# Fitting a minibinder to a DUF1805 domain

This site posed a problem of mixed chemistry: leucine, methionine and aromatic side chains lay among acidic and basic residues, spread over strands and loops. A binder had to cover the greasy patches while accommodating the charges and backbone groups beside them. The target was a DUF1805 domain-containing protein from a Bdellovibrionales bacterium, and the starting design was a 73-residue minibinder.

Target sequence: MTLNGYEKMRLDLAMPLLIIRGKRGFVSNPYMNASVCSRKTKEACAIVAGEIHSHHEMIEAKVIEVSDTARALGVRVGMTGGEALARFK

Starting binder: MPKIEAEQLGDGTFLLKIGKYSVIINLKKEEFRMTKETYEEIKKFSKNNPQGFASENYKLIEEDGEKILRKIR

Modelled complex:
């Protein structure tokens, strides 16, 4: 899977904040949580876990939280970040 | 490890609190907004990171008392 066509954001905190965003939604590491991300937006959100230090590593990371909009797009806990991003394209 | 909290401020805009410091994340503009104090604290982490904070991917914009890191397109 390539990340062409996705927007990528990174901020170097003690652990990097990492976000990959498609047209329908984004994947984030756990600085965010799904309940916060779904409150005021139609945009889908999925949270991935693990020792993640790059956007590439998010592709294989496990989805641990899914917003209501992301669930409606077919994203489920236990998917990979890449599988979630395919639905957010 | 400091407490980490997030709050949605609006569509695509989030406030991330890290202990006493905070960052506003704007997904639509692809930017991070923060106080000068928060920026200086975050900058300490970047000096030891080979990727570097805001190095090749973000430009720094300075407005009275605030730092904005906006993604270079």
């Amino acid at each position: 899977m390539t990340l062409n066509g996705y927007e990528k954001m990174r901020l170097d905190l003690a652990m990097p904040l990492l976000i990959i965003r498609g047209k329908r939604g984004f994947v984030s590491n756990p600085y965010m949580n799904a309940s916060v991300c779904s409150r005021k937006t139609k945009e889908a959100c999925a949270i991935v876990a693990g020792e993640i230090h790059s956007h590439h590593e998010m592709i294989e990371a496990k989805v641990i939280e899914v917003s209501d909009t992301a669930r409606a797009l077919g994203v489920r806990v236990g998917m990979t970040g890449g599988e979630a991003l395919a639905r957010f394209k | 490890m400091p407490k980490i909290e997030a709050e949605q401020l609006g569509d695509g805009t989030f406030l991330l609190k890290i202990g006493k410091y905070s960052v506003i994340i704007n997904l639509k503009k692809e930017e991070f907004r923060m106080t000068k104090e928060t920026y200086e604290e975050i900058k300490k982490f970047s000096k030891n990171n080979p990727q570097g904070f805001a190095s090749e991917n973000y430009k720094l914009i300075e407005e009275d008392g605030e730092k904005i890191l906006r993604k270079i397109r």

All structures and binding effects here were computed, and would need confirming by experiment. Each trial altered the running best, which at first was the starting design.

## Trial 1: Binder positions 27 and 30

Proline went in place of Leu27, a loop residue that packed on the target's Ile19, Arg21 and Phe26, and lysine in place of Glu30, which lay against the target's Met9 and like-charged Glu7.

The variant was predicted to bind far more weakly than the running best, and was dropped. Lys30 formed a salt bridge with the target's Glu7, but Pro27 touched only Arg21. Losing the leucine's hydrophobic contacts may have outweighed the new charge pair.

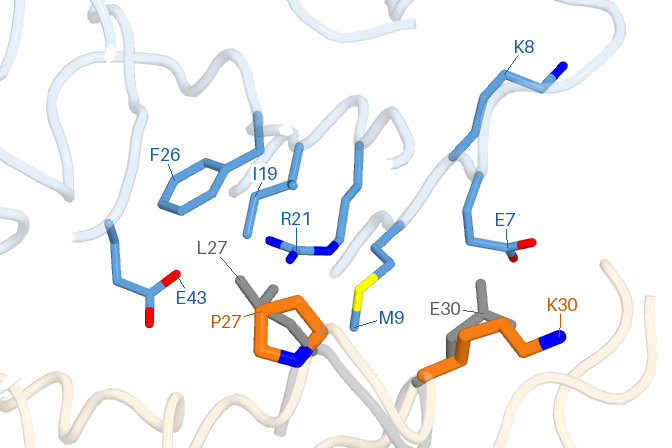
Proline at 27 and lysine at 30 near the target's Glu7, Ile19, Arg21 and Phe26, with old side chains gray, new ones orange and target residues blue. Here and below, any dashes link polar atoms that lie close in one sampled model; only those that persist from model to model count as bonds in the text.

## Trial 2: Binder positions 14, 16 and 71

Tyrosine went in place of Phe14, and tryptophan in place of both Leu16 and Lys71. On the target, Phe14 had packed on Phe26, Met32 and Cys37, Leu16 had touched Tyr31, and Lys71 had hydrogen-bonded to the Lys8 backbone.

Predicted binding was severely impaired, so the changes were discarded. Tyr14 hydrogen-bonded to the target's Glu43 but left Met32, Trp16 reached additional leucines, and Trp71 lost the backbone bond. The larger rings may have fitted poorly despite their new contacts.

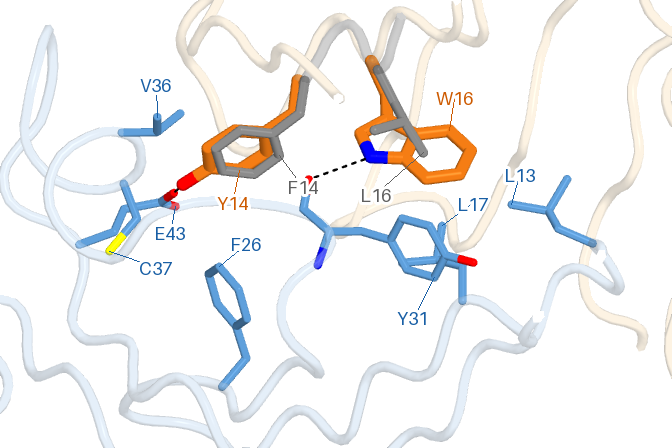
Tyrosine at 14 and tryptophan at 16 with the target's Leu13, Leu17, Phe26, Tyr31 and Glu43.

## Trial 3: Binder positions 14, 32 and 58

This trial put leucine in place of Phe14, tyrosine in place of Phe32 and glycine in place of Tyr58. Phe14 had occupied the target's Phe26 patch, Phe32 had covered its Met9, Arg10, Leu11 and Leu17, and Tyr58 had bonded to its Arg10 backbone.

Per the model, the combination probably lowered affinity sharply, and it was set aside. No reliable bound arrangement emerged, so the loss could not be traced to any particular contact.

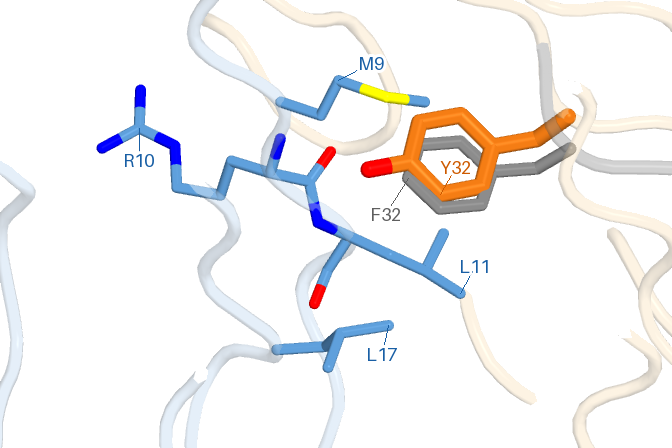
Tyrosine at 32 with the target's Met9, Arg10, Leu11 and Leu17.

## Trial 4: Binder position 69

Lysine went in place of Leu69, a strand residue that only grazed the target's Leu11.

Scored against the target, the variant showed a large predicted loss in affinity and was not kept. Lys69 made no stable contact, and the binder's Leu16, Ile18 and Ile25 lost their packing on the target. The leucine may have supported the binder's own structure, holding other residues in position.

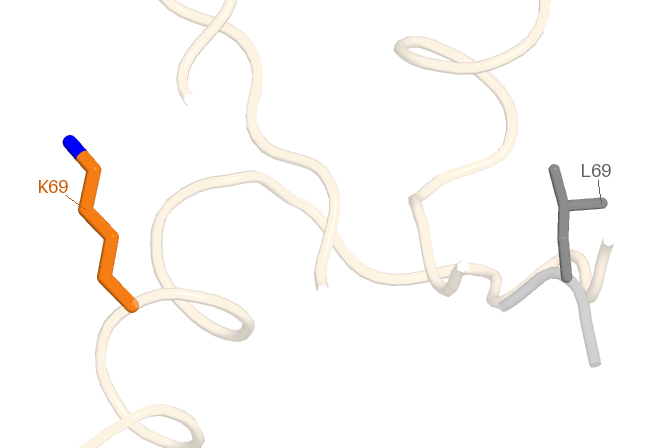
Lysine at 69, with the old binder overlaid on the new pose and no target residue near enough to draw.

## Trial 5: Binder position 8

Glutamate went in place of Gln8, which packed on the target's Lys40 and hydrogen-bonded to the backbone of Arg39 and Lys40.

The modelled binder roughly matched the running best, and Gln8 stayed. Glu8 bonded instead to the target's Ser38 and Thr41, suggesting that this loop could trade one set of hydrogen bonds for another.

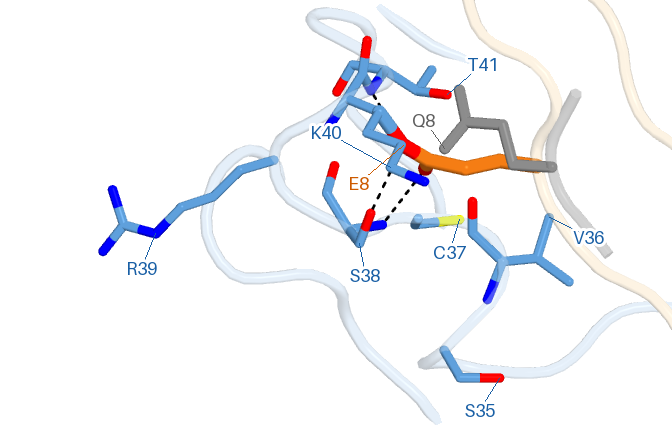
Glutamate at 8 beside the target's Ser38, Arg39, Lys40 and Thr41.

## Trial 6: Binder position 6

Aspartate went in place of Ala6, which rested on the target's Met32.

The variant was expected to bind on par with the running best and was not adopted. Asp6 formed a salt bridge with the target's Arg39, while the binder's Gln8 let go of Lys40. Gain and loss may have cancelled.

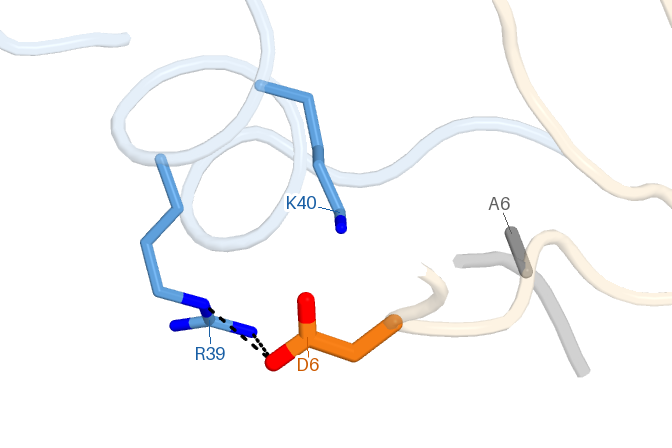
Aspartate at 6 near the target's Arg39 and Lys40, with the old binder overlaid on the new pose.

## Trial 7: Binder positions 11 and 45

Glutamate went in place of Asp11, which hydrogen-bonded to the target's Thr41 close to the like-charged Glu43. Aspartate went in place of Phe45, a helix residue lying on the target's Leu13 and Ala14.

Predicted binding improved, and this design became the running best. Glu11 only brushed its neighbors and Asp45 made no lasting contact, but the binder's Gln8 gained hydrogen bonds to the target's Cys37 and Thr41. Those bonds or reduced repulsion may have helped, though neither change was tested alone.

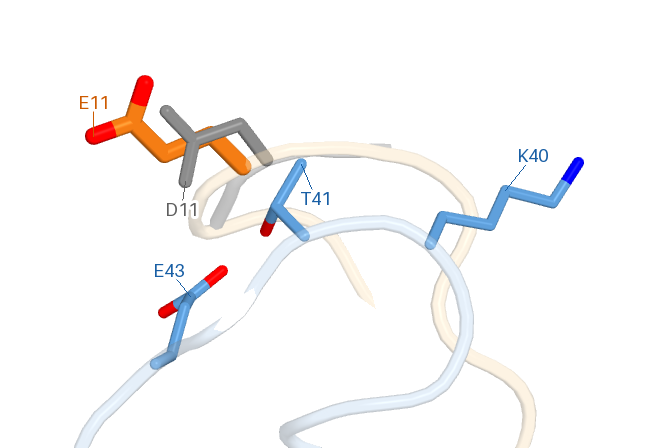
Glutamate at 11 near the target's Lys40, Thr41 and Glu43.

## Trial 8: Binder positions 9 and 14

Aspartate went in place of Leu9, which skimmed the target's Lys40, and methionine in place of Phe14, then packed on the target's Phe26, Met32 and Val36.

Per the model, affinity probably fell steeply, and both changes were dropped. Asp9 had no steady partner, Met14 lost the target's Val36, and the binder's Gln8 lost backbone bonds to the adjoining loop. A flexible chain may have filled this patch less well than a ring, although Asp9 could also have been responsible.

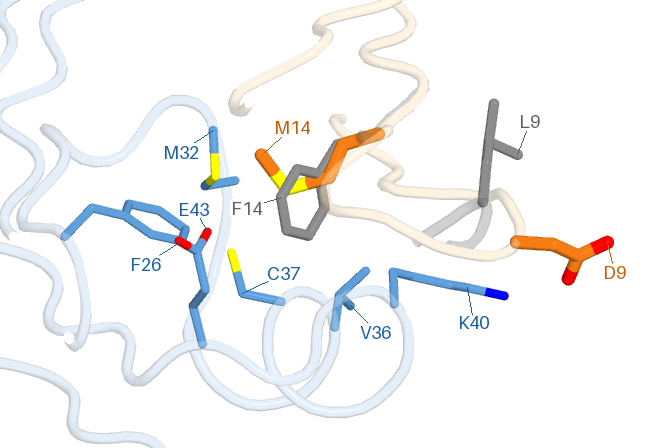
Methionine at 14 and aspartate at 9 with the target's Phe26, Met32, Val36 and Lys40.

## Trial 9: Binder positions 16 and 71

Arginine went in place of Leu16, which touched the target's Tyr31, and glutamate in place of Lys71, which bonded to the target's Lys8 backbone.

The computed result was a large loss in affinity, leaving the running best unchanged. The binder could not be placed with confidence. Arginine plausibly put charge on a hydrophobic surface, while glutamate could not donate lysine's hydrogen bond.

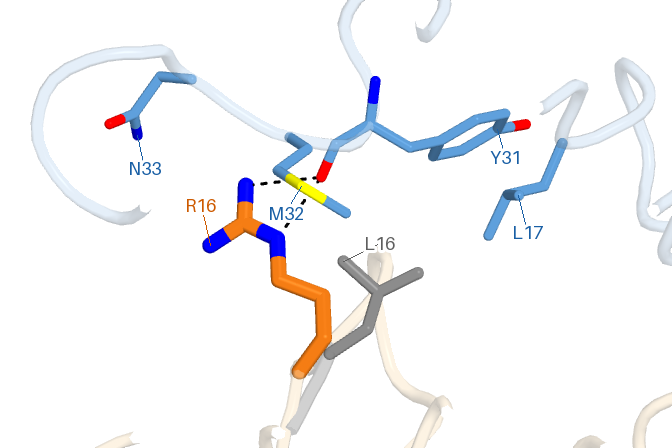
Arginine at 16 with the target's Leu17, Tyr31, Met32 and Asn33.

## Trial 10: Binder positions 32, 58 and 69

This trial put leucine in place of Phe32, glutamine in place of Tyr58 and tyrosine in place of Leu69. On the target, these had respectively covered Met9 through Leu11 plus Leu17, bonded to the Arg10 backbone, and grazed Leu11.

The modelled binder underperformed the running best and was discarded. Gln58 kept the backbone bond and Tyr69 packed on the target's Leu11, but Leu32 no longer reached Arg10 or Leu17. Reduced coverage was one plausible cause.

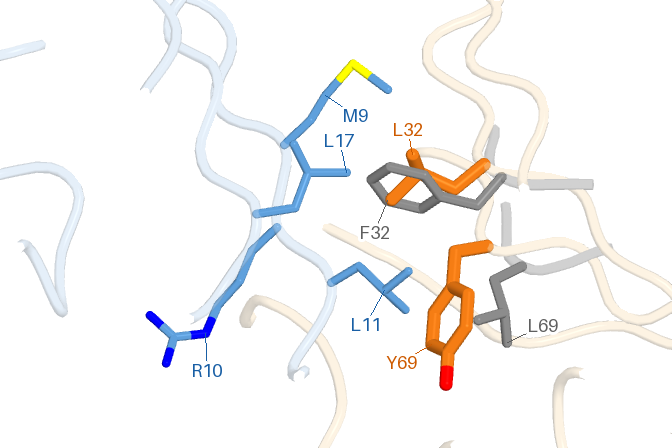
Leucine at 32 and tyrosine at 69 with the target's Met9, Arg10, Leu11 and Leu17.

## Trial 11: Binder position 26

Aspartate went in place of Asn26, which scarcely reached the target's Met9.

Binding was expected to be on par with the running best, and Asn26 stayed. Asp26 was equally peripheral, which probably explained why its charge mattered little.

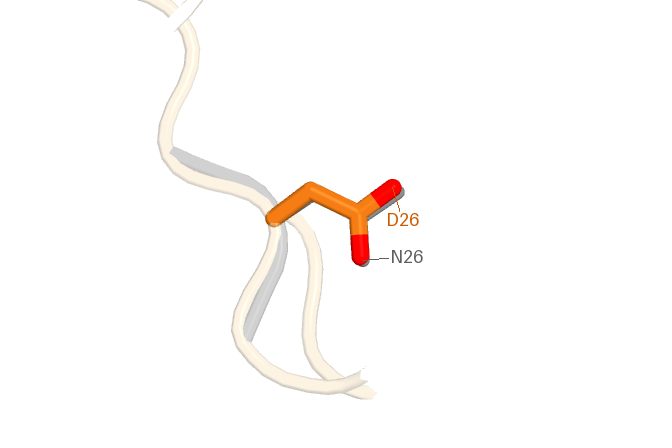
Aspartate at 26, with no target residue close enough to draw.

## Trial 12: Binder positions 25, 30 and 31

Phenylalanine went in place of Ile25, tyrosine in place of Glu30 and aspartate in place of Glu31. On the target, Ile25 had packed on Leu17, Glu30 had met Glu7 and Met9, and Glu31 had brushed Met9.

Predicted binding was badly impaired, and none was kept. Phe25 left the target's Leu17 for Ile19 and Met32, Tyr30 added a hydrogen bond to Arg21, and Asp31 remained marginal. The bulkier rings may have disturbed the fit.

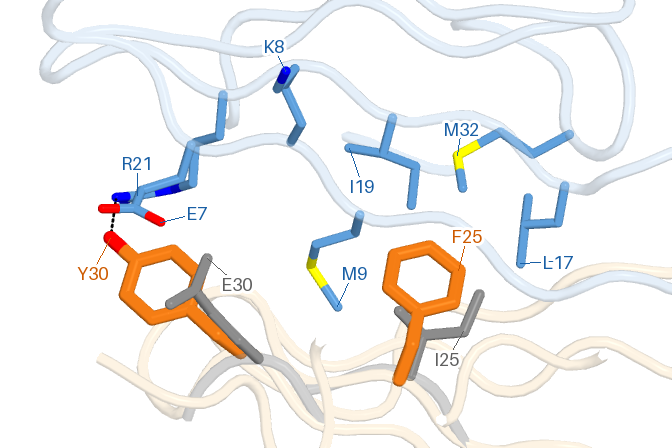
Tyrosine at 30 and phenylalanine at 25 with the target's Glu7, Leu17, Ile19, Arg21 and Met32.

## Trial 13: Binder positions 28 and 30

Arginine went in place of Lys28, which grazed the target's Arg21, and glycine in place of Glu30, which lay on the target's Glu7 and Met9.

Per the model, affinity was probably about the same, so the running best stood. Both new residues made only faint contact. Removing the glutamate gave up packing but also removed a repulsion, and the two effects may have balanced.

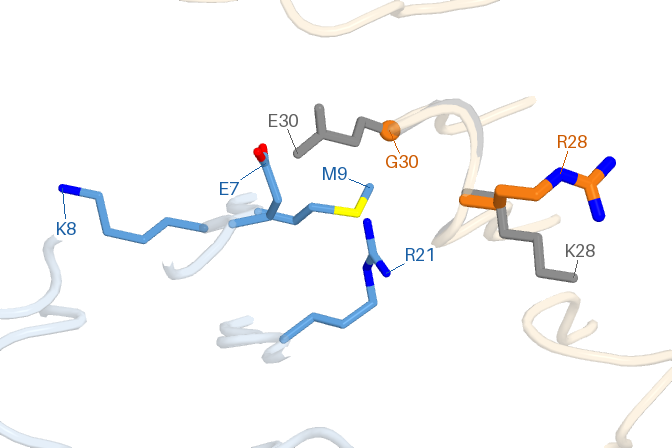
Glycine at 30 and arginine at 28 near the target's Glu7, Met9 and Arg21.

## Trial 14: Binder positions 30, 45 and 53

This trial put glutamine in place of Glu30, tyrosine in place of Asp45 and asparagine in place of Phe53. Glu30 had faced the target's Glu7 and Met9, Asp45 had lacked a steady partner, and Phe53 had touched the target's Leu11.

The variant scored a predicted gain in affinity and became the running best. Gln30 kept its packing without the like charge, Tyr45 covered the target's Asp12, Leu13 and Ala14, and Asn53 still touched Leu11. Relieved repulsion and added coverage could both have contributed, but their shares were unresolved.

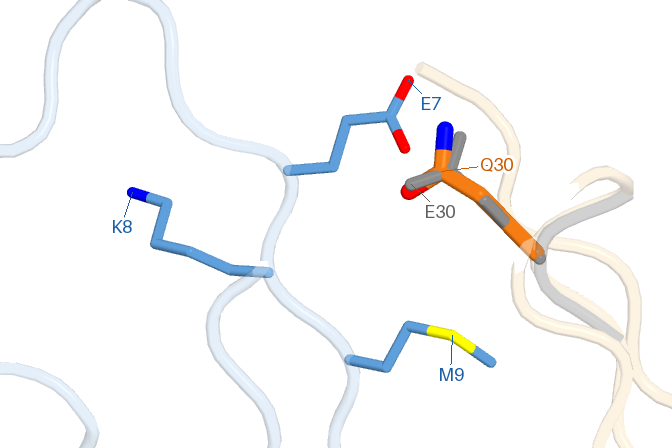
Glutamine at 30 beside the target's Glu7, Lys8 and Met9.

## Trial 15: Binder positions 11, 25 and 45

Glutamine went in place of Glu11, arginine in place of Ile25 and lysine in place of Tyr45. On the target, the old residues had packed respectively on Thr41, Leu17 and the Asp12 to Ala14 loop.

The modelled binder fell far short of the running best and was dropped. Gln11 moved to the target's Glu43, Arg25 shifted to Ile19, and Lys45 hardly reached Ala14. Since position 45 had earlier tolerated losing its ring, arginine among hydrophobic residues seemed the likelier culprit.

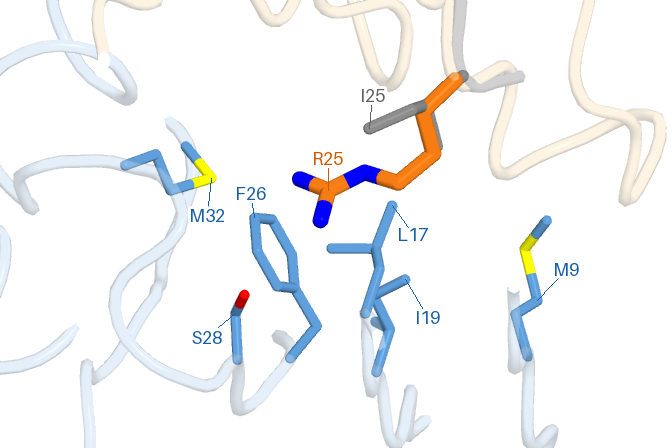
Arginine at 25 with the target's Leu17, Ile19, Phe26 and Met32.

## Trial 16: Binder positions 53 and 58

Lysine went in place of Asn53, which touched the target's Leu11, and aspartate in place of Tyr58, which bonded to the target's Arg10 backbone.

Much weaker binding was predicted, and the running best stood. Asp58 retained a backbone bond, but Lys53 merely grazed the target's Arg10, and the binder's Lys71 lost its bond to Lys8. The new charges may have unsettled the binder's fit along this strand.

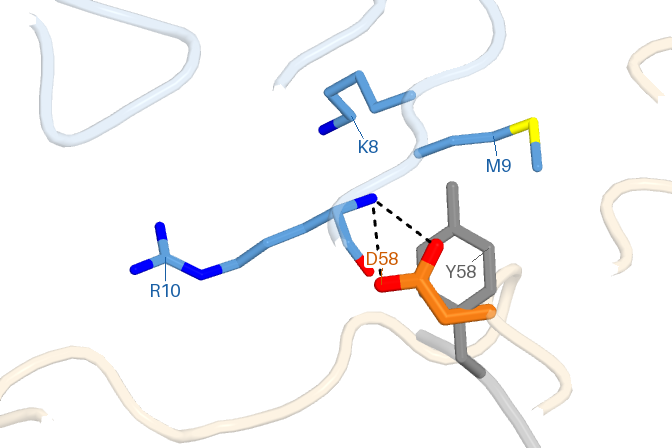
Aspartate at 58 near the target's Lys8, Met9 and Arg10, with the old binder overlaid on the new pose.

## Trial 17: Binder position 42

Valine went in place of Ile42, a helix residue packed on the target's Leu11 and Leu13.

Predicted binding improved, making this the running best. Val42 packed on the target's Leu11 and Asp12. The binder's Asn53 gained a hydrogen bond to the Arg10 backbone and its Leu27 backbone bonded to Arg21, although Gln8 lost some bonds. The shorter side chain may have let the binder settle closer.

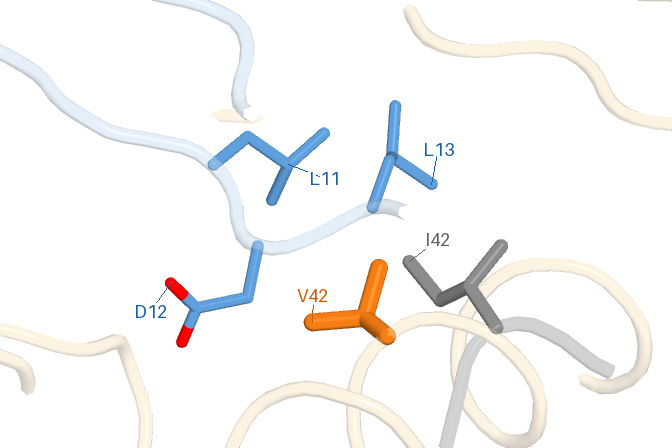
Valine at 42 beside the target's Leu11, Asp12 and Leu13.

## Trial 18: Binder positions 4 and 46

Glutamate went in place of Ile4, which packed on the target's Tyr31, and threonine in place of Ser46, which touched and hydrogen-bonded to the target's Asp12.

Per the model, the pair probably lowered affinity, and it was not kept. Both new residues retained their partners, and the binder's Gln8 lost its packing on the target's Val36. These contacts did little to explain the decline.

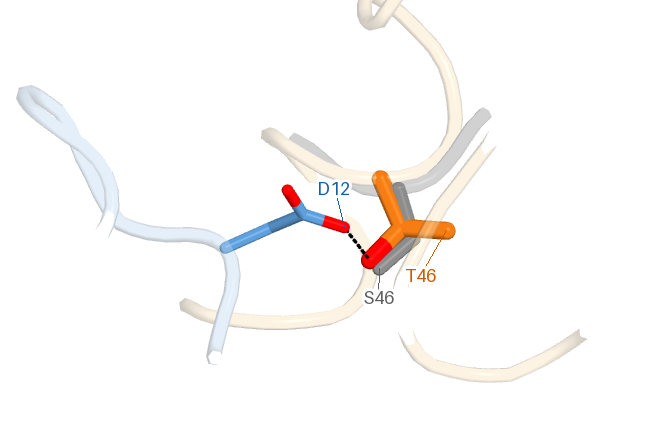
Threonine at 46 beside the target's Asp12.

## Trial 19: Binder positions 8, 16 and 32

Glutamate went in place of Gln8, glutamine in place of Leu16 and serine in place of Phe32. On the target, these had respectively held the Val36 to Lys40 loop, touched Tyr31, and covered Met9 through Leu11 plus Leu17.

The computed outcome was a large loss in affinity, with no dependable pose, and the changes were discarded. Glu8 alone had been tolerated in an earlier design, so suspicion fell on the two hydrophobic residues turned polar.

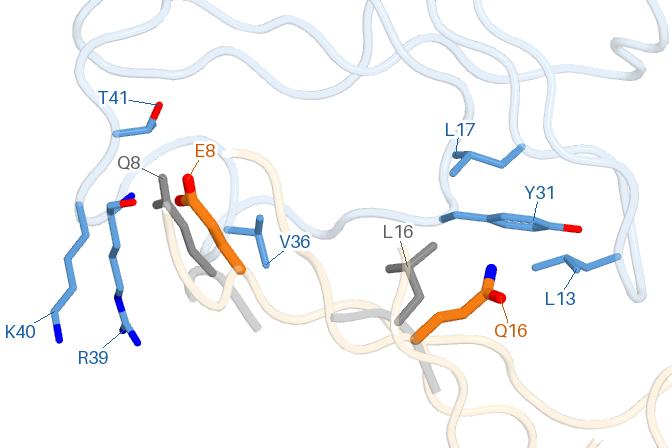
Glutamate at 8 and glutamine at 16 with the target's Leu13, Tyr31, Val36 and Lys40.

## The best design

The overall best came from trial 17 and differed from the start by Glu11, Gln30, Val42, Tyr45 and Asn53. It was predicted to bind far better than the starting design, with a confidently modelled interface.

Final binder: MPKIEAEQLGEGTFLLKIGKYSVIINLKKQEFRMTKETYEEVKKYSKNNPQGNASENYKLIEEDGEKILRKIR

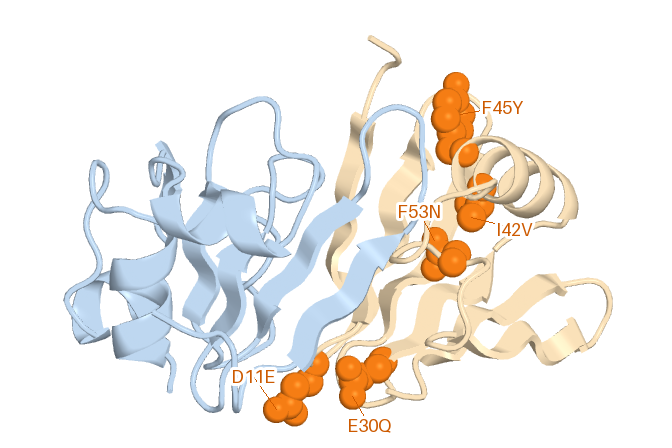
The whole final complex, with the target pale blue, the binder pale orange and side chains that differ from the start as orange spheres.

## What this target wanted from a binder

The predictions favored a hydrophobic center. The binder's Phe14 covered the target's Phe26, Met32, Val36 and Cys37, and its Phe32 covered Met9 through Leu11 and Leu17. Between and beside them, the binder's Leu16, Ile25 and Leu27 met the target's Tyr31, Leu17 and Ile19 respectively. Every trial that altered any of these five fared worse, though always with other changes present.

Around that center, the predictions favored hydrogen-bonding side chains: the binder's Gln8 for the target's Arg39 and Lys40 backbone, Tyr58 and Lys71 for the backbone of Arg10 and Lys8, and Ser46, Asn49 and Asn53 for Asp12. Valine was preferred over isoleucine at binder position 42, the only gain isolated to one change. Neutral Gln30 opposite the target's Glu7 and Tyr45 over its Leu13 loop were supported only jointly with Asn53.

The predictions argued against charge or extra bulk in the hydrophobic center, and against lysine at binder position 69, even though that position hardly touched the target. Added salt bridges brought no predicted advantage in the designs that carried them.